# Fitting a minibinder to a MafI immunity protein

A phenylalanine sits on one helix of our target, a MafI family immunity protein from Escherichia, close to two tyrosines. Beside this aromatic patch run a helix rich in acidic residues and a short loop.

The target sequence, possibly a single domain of the protein: MMTTATGIELKEFGENFHDRLSEDELNYALSYIDFGEEPLAFEILCDYICENDLVITKSEYEHLCSF

The starting design, a helical minibinder of 94 residues: MDVFRMVESLSFTEEDRDEYIRFRLAVLEFLYTGEEASSLEEELESELYMARYLLVREVSLVERYPEISPSLADRAFERAIEHAEKIAELEEIL

Predicted complex (target, then binder):
């Protein structure tokens, strides 16, 4: 199954979080993109960002809103 | 803790997903601004709503993924347990 343009962008966005989320957390969220579940991957990534109370930038917030 | 039984009483639609996303974006806005504007009771009720939504979502993944990716199904089950425990805690407070 081919990854969409949105899926590519979401993976690239999530890769910026390796220093703020564990590999296990990122893999769980982003792996769903490979199964064509981009909306789910987005939800899980947001879950982890919120659950861990991560510090994010305004640019990151605006990017999350665009998905 | 029987997460499969807990979800039998819960029902969510696409409208609930839209509400969940809207709530998450509001939390994300707080994370970059640092401003808080809700009462403790409102925060706890919102957390209970979200934990219920997440429990239903995670149980769905536990049911869908064992043949596709056992590791994703295992992780989804762990998260379902976490959300079920959060629900129980919040229901005792509220």
């Amino acid at each position: 199954m081919m990854t969409t343009a949105t899926g590519i962008e979401l993976k690239e966005f999530g890769e910026n979080f390796h220093d703020r989320l564990s590999e296990d957390e990122l893999n769980y969220a982003l792996s769903y993109i490979d199964f064509g579940e981009e909306p789910l991957a987005f939800e899980i990534l947001c879950d982890y960002i919120c659950e861990n109370d991560l510090v994010i930038t305004k640019s990151e917030y605006e990017h999350l809103c665009s998905f | 803790m029987d997460v499969f039984r807990m979800v039998e009483s819960l029902s969510f639609t696409e409208e609930d997903r839209d509400e969940y996303i809207r709530f998450r974006l509001a939390v994300l806005e707080f994370l970059y601004t640092g401003e808080e504007a809700s009462s403790l009771e409102e925060e706890l009720e919102s957390e209970l709503y979200m934990a219920r939504y997440l429990l239903v979502r995670e149980v769905s993944l536990v049911e869908r993924y064992p043949e596709i990716s056992p590791s994703l199904a295992d992780r989804a089950f762990e998260r379902a347990i976490e959300h079920a425990e959060k629900i129980a805690e919040l229901e005792e407070i509220l």

Every structure and binding outcome here is computed, not measured.

In the starting model, binder helices 3 and 4 cover the target's aromatic Y28, Y32 and F35. Binder arginines pair with the target's acidic E37, E43, D47 and E51, while the end of binder helix 2 lies against target I56 and Y61.

Each candidate adds mutations to the best design so far, called the reference, and is compared with it. Mutations always refer to the binder.

## 1. L25N + Y32L

Predicted binding is stronger with L25N + Y32L, and this candidate becomes the reference. Both mutations are in helix 2. Binder L25 rested on target C65, whereas the asparagine has no regular partner. At position 32, leucine keeps the tyrosine's contacts with target K58 and Y61 but leaves I56.

Binder R24 and L28 also come to rest on target C46, as some packing on target F42 and E43 disappears. A smaller residue at 32 may let the helix settle differently, though either mutation could be responsible.

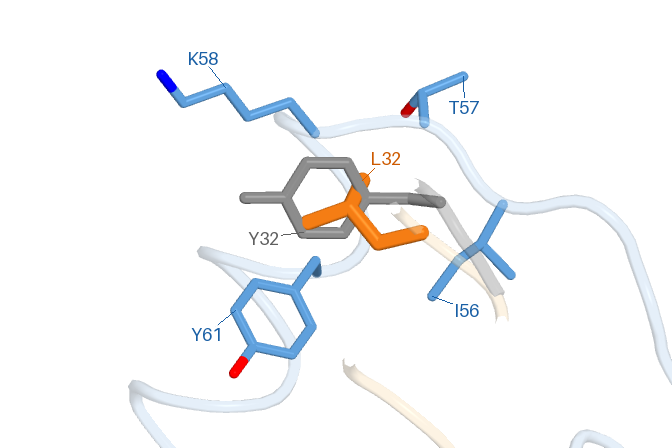
Binder Y32L beside target I56, T57, K58 and Y61, with the old side chain in gray, the new one in orange and target residues in blue. Each close-up shows one of several predicted models, with close polar atoms joined by dashes; the text goes by what most predictions agree on, which may be fewer bonds.

## 2. L31N + L32A + L72N

The calculation favors L31N + L32A + L72N, and all three carry forward. At the end of helix 2, binder L31 lay against target I49 and D53. Asparagine instead hydrogen-bonds to the backbone of target I49 and L54, and its own backbone bonds to that of target I56. Next door, alanine fits against target I56 and Y61, giving up K58.

In helix 4, N72 loses the leucine's contact with target F35 but stays on Y28 and Y32 and hydrogen-bonds to S31. Both asparagines find polar partners that leucine's side chain cannot bond to, a plausible source of the shared gain.

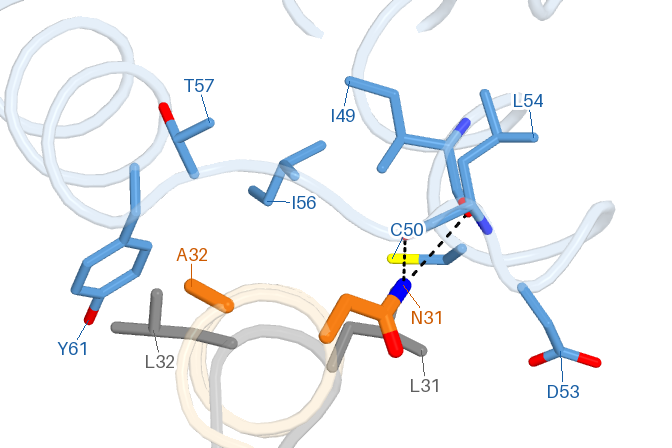
Binder L31N + L32A with target I49, C50, D53, L54, I56, T57 and Y61.

## 3. Y53R + N72M

With Y53R + N72M, the binder is much less likely to bind, by the model. Binder Y53, in helix 3, leaned on target E43 and hydrogen-bonded to it. Arginine finds no lasting contact, despite its complementary charge. Methionine at 72 reaches target F35 but loses Y28 and the bond to S31, while binder Y65 and S69 come off F35. Losing two hydrogen bonds probably contributes.

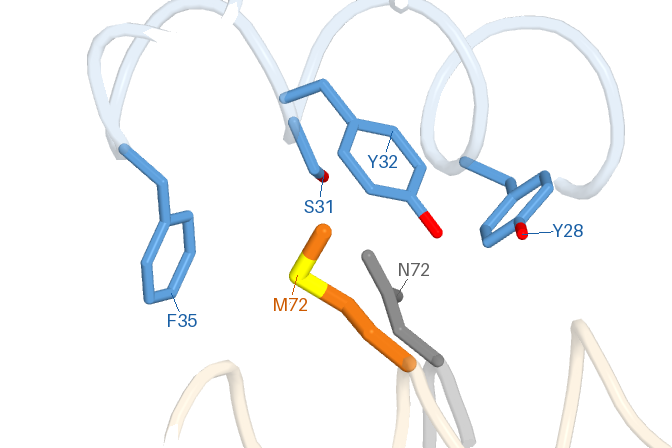
Binder N72M among target Y28, S31, Y32 and F35.

## 4. L61V + I68M

L61V + I68M is predicted to bind far more weakly. Valine at 61, in helix 3, still touches target Y32 and L40, and methionine at 68, in the following loop, still touches F35. Elsewhere, binder R79 leaves target Y28 and binder Y65 gains a hydrogen bond to E37. These modest shifts do not explain so large a drop, though the shorter valine may fill its space less well.

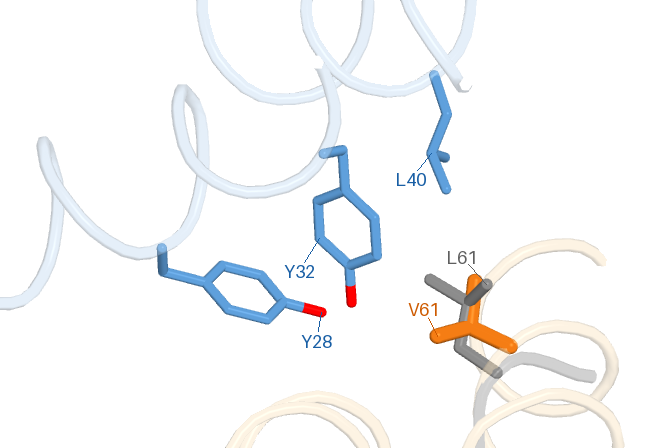
Binder L61V with target Y28, Y32 and L40.

## 5. R17H + E58R

The calculation strongly disfavors R17H + E58R. Binder R17, in helix 2, formed a salt bridge with target E43, which the shorter, mostly neutral histidine only grazes. In helix 3, E58 hydrogen-bonded to target Y28, and arginine holds no contact in its place. Binder Y53 also loses target E43, suggesting that the disturbance spreads beyond the mutated residues.

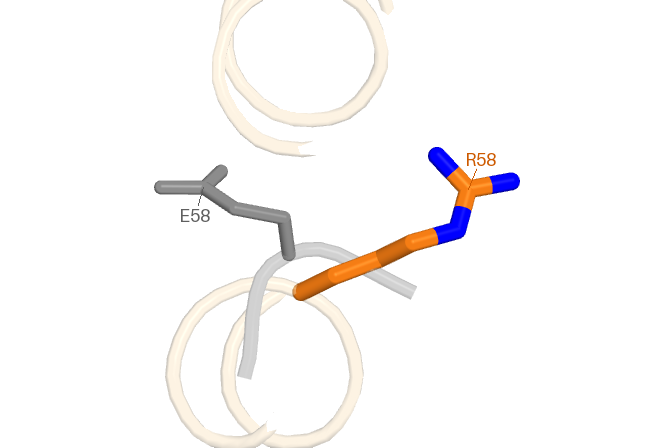
Binder E58R, with the old binder overlaid on the new pose and no target residue near enough to draw.

## 6. L61E + R79K

Predicted binding weakens with L61E + R79K. Glutamate at 61 keeps the leucine's packing and adds hydrogen bonds to target Y28 and Y32, but binder E58 loses its own bond to Y28. In helix 4, lysine preserves the salt bridge from position 79 to target E51, without arginine's packing on Y28 and Y48. The new bonds may not repay that loss, or the cost of putting a charge beside the greasy target L40.

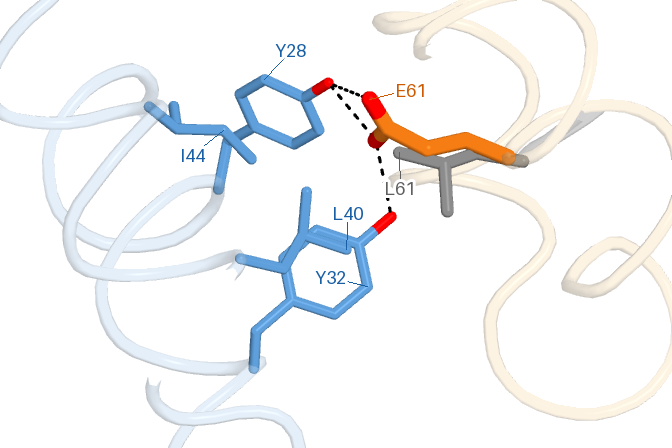
Binder L61E with target Y28, Y32, L40 and I44.

## 7. Y20R + A32G

Y20R + A32G makes predicted binding much weaker. In helix 2, arginine replaces the packing and hydrogen bond of binder Y20 with a salt bridge to the same target D47. Glycine at 32 only brushes the target loop and loses Y61. Binder N31 drops its bond to target I49, and binder Y53 leaves E43. Glycine tends to loosen helices, so even alanine's single methyl group may matter here.

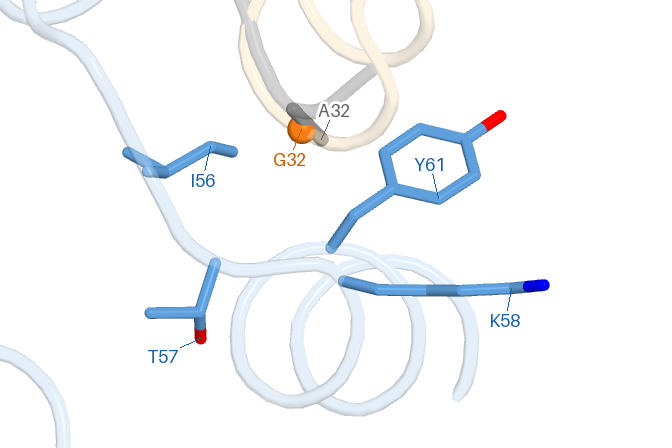
Binder A32G beside target I56, T57, K58 and Y61.

## 8. L61V + N72V

By the model, L61V + N72V is far less likely to bind. This time valine at 61 keeps target Y32 but falls short of L40. Valine at 72 trades target Y28 for F35 and cannot hydrogen-bond to S31, and binder E58 loses its bond to Y28. Both candidates containing L61V fare badly, which casts suspicion on it without isolating it.

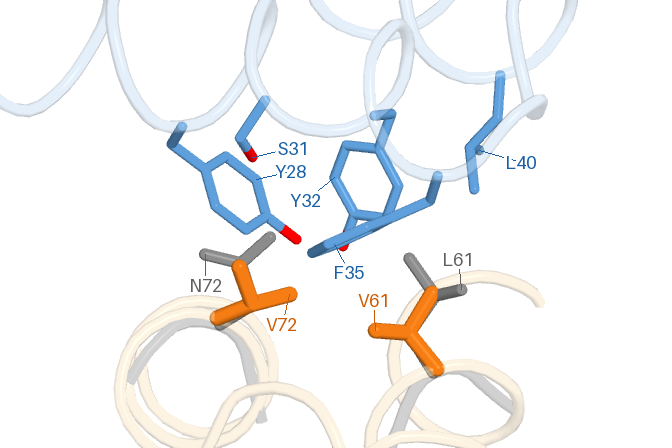
Binder N72V + L61V with target Y28, S31, Y32, F35 and L40.

## 9. A32F + A88E

A32F + A88E is disfavored by the calculation. Phenylalanine keeps the alanine's contacts with target I56 and Y61 and adds K58, much like the original tyrosine. Position 88, in helix 4, makes no steady contact before or after. The contacts offer no clear cause, but the result fits a preference for a small side chain at 32.

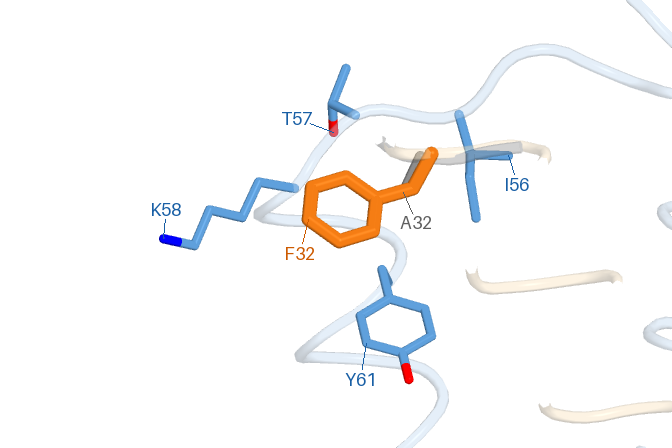
Binder A32F beside target I56, T57, K58 and Y61.

## 10. M50T + A76L

The binder is predicted to bind more weakly with M50T + A76L. Binder M50, in helix 3, just reached target D47 and C50, and threonine loses even that. Leucine at 76, in helix 4, skims target Y28 as alanine did. The cost may be indirect, since binder L54 comes off target D47, binder S69 leaves F35, and binder E58 loses its bond to Y28.

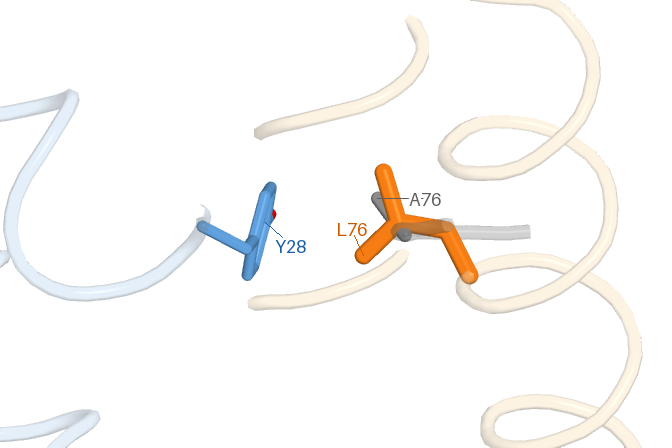
Binder A76L near target Y28.

## 11. Y20F + Y65D

Predicted binding is far weaker for Y20F + Y65D. Without a hydroxyl, residue 20 cannot hydrogen-bond to target D47 and scarcely meets it. In helix 3, binder Y65 packed against target Y32 and F35. Aspartate gives up both and puts a negative charge near target E37, where repulsion is likely. Binder N31 and Y53 also lose their bonds to target I56 and E43, respectively.

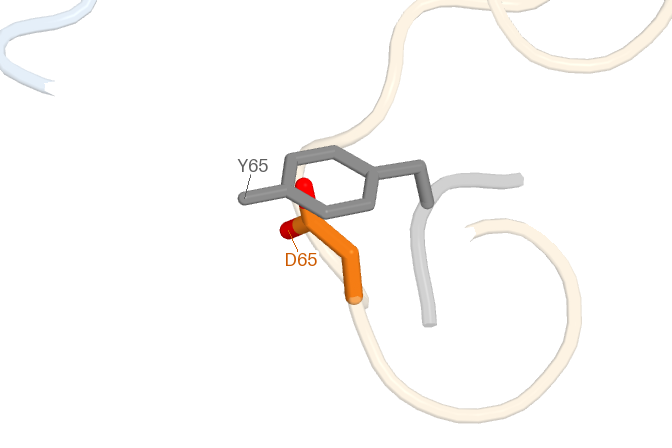
Binder Y65D, with the old binder overlaid on the new pose and no target residue within drawing range.

## 12. R64E + Y65R

R64E + Y65R is heavily disfavored in the calculation. The salt bridge to target E37 moves along helix 3 from position 64 to 65, leaving the new glutamate without a partner. Arginine at 65 does not take over the tyrosine's packing on target Y32 and F35, and binder S69 and N72 also lose aromatic contacts. A relocated charge pair seems a poor substitute for covering those rings.

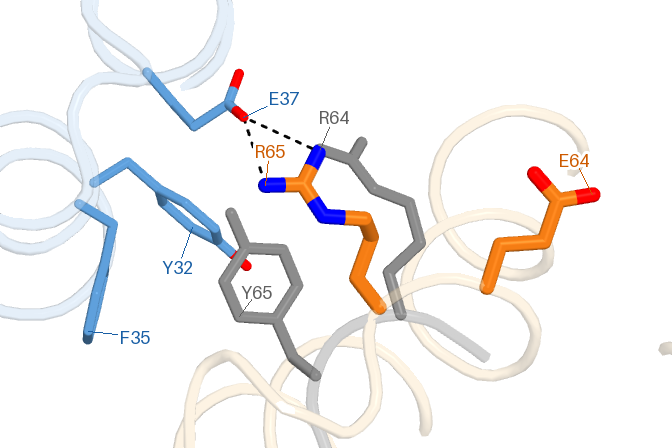
Binder Y65R + R64E with target Y32, F35 and E37.

## 13. V7A + L54K

With V7A + L54K, the design is predicted to bind more tightly and becomes the new reference. Position 7, in helix 1, has no steady target contact in either form. In helix 3, lysine keeps the leucine's packing on target D47 and adds a salt bridge to E51, while binder Y20 regains contact with target E43. A long, positive side chain suits this acidic stretch, making L54K the likelier contributor, although it is not tested alone.

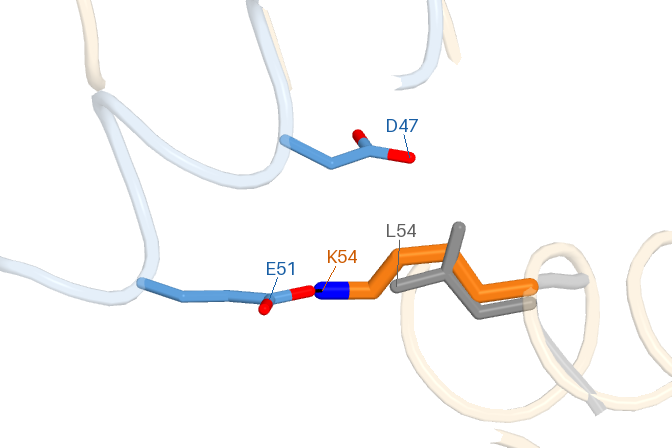
Binder L54K with target D47 and E51.

## 14. E58W + L61K + A76S

E58W + L61K + A76S is much less likely to bind, by the model, so the reference stands. No reliable pose emerges, and the new contacts cannot be read. In the reference, binder E58 bonds to target Y28, binder L61 packs on Y32 and L40, and binder A76 lies at the edge of Y28. Adding both bulk and a positive charge to this central patch may be too disruptive.

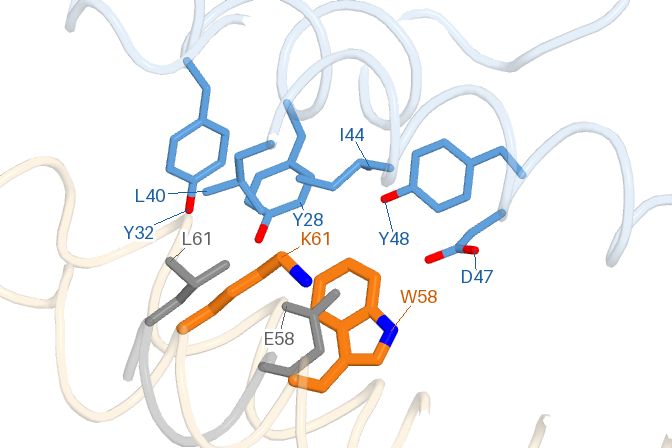
Binder L61K + E58W with target Y28, Y32, L40, I44, D47 and Y48.

## 15. I21L + Y53W + I68R

Predicted binding is weaker with I21L + Y53W + I68R. Position 21, in helix 2, has no regular target partner either way. Tryptophan at 53 still lies on target E43 but loses the tyrosine's hydrogen bond. Arginine at 68 keeps the contact with target F35, bringing a charge where isoleucine was nonpolar. The missing bond is the most visible cost.

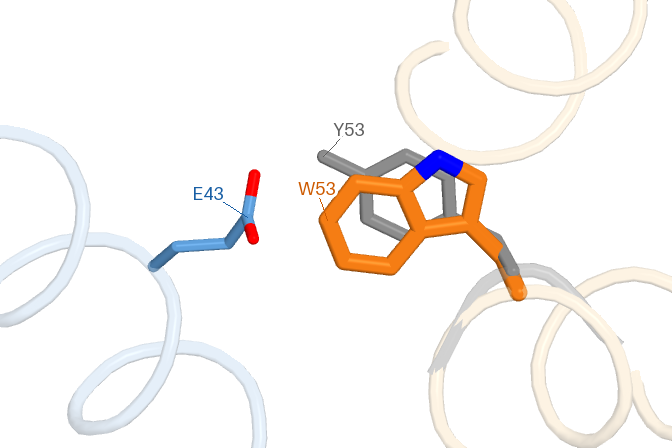
Binder Y53W beside target E43.

## 16. R24L + R64Y + N72H

The calculation disfavors R24L + R64Y + N72H. Leucine at 24, in helix 2, keeps the contact with target C46, but tyrosine at 64 loses the salt bridge to E37. Histidine at 72 preserves the bond to target S31 and adds packing on F35, so that bond alone does not secure the outcome. Binder E58 also leaves target Y28, and binder N31 loses its bond to I49. These losses and the removal of two positive charges may outweigh the extra packing.

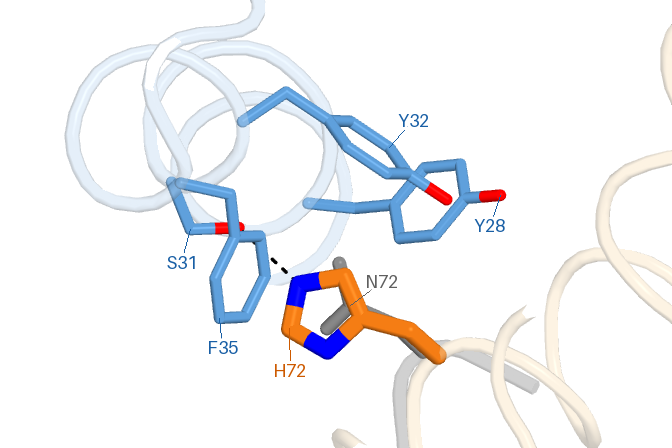
Binder N72H among target Y28, S31, Y32 and F35.

## What this target wants from a binder

The best design is candidate 13, which carries V7A + L25N + L31N + Y32A + L54K + L72N. Its modelled interface is confident, and its predicted binding is far stronger than that of the starting design.

Its sequence: MDVFRMAESLSFTEEDRDEYIRFRNAVLEFNATGEEASSLEEELESELYMARYKLVREVSLVERYPEISPSNADRAFERAIEHAEKIAELEEIL

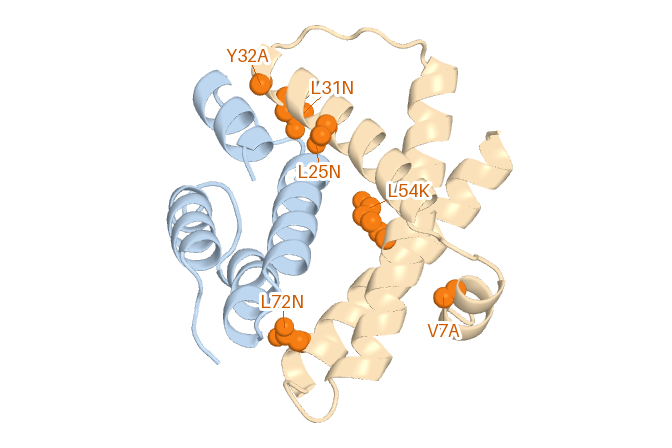
The final complex, with the target in pale blue, the binder in pale orange and the side chains that differ from the start as orange spheres.

Because mutations always came in groups, single-position preferences remain inferences. Over the target's aromatic patch, the predictions favor packing from binder L61, Y65 and I68, with hydrogen bonds from binder E58 to target Y28 and from binder N72 to target S31. By the target loop, they favor asparagine at binder position 31 to bond with the backbone and a small alanine at 32, near the nonpolar anchor of binder L28.

Facing the target's acidic residues, the favored design uses positive side chains at binder positions 17, 54, 57, 64, 75 and 79. It keeps tyrosines at 20 and 53, whose hydroxyls bond to target D47 and E43. Positive charge is not welcome everywhere, as candidates with arginine at 20, 53, 58, 65 or 68 all have weaker predicted binding.

The predictions also argue against glycine or a large ring at binder position 32, a shorter or charged residue at 61, a nonpolar one at 72, and trading the ring at 65 for a charge.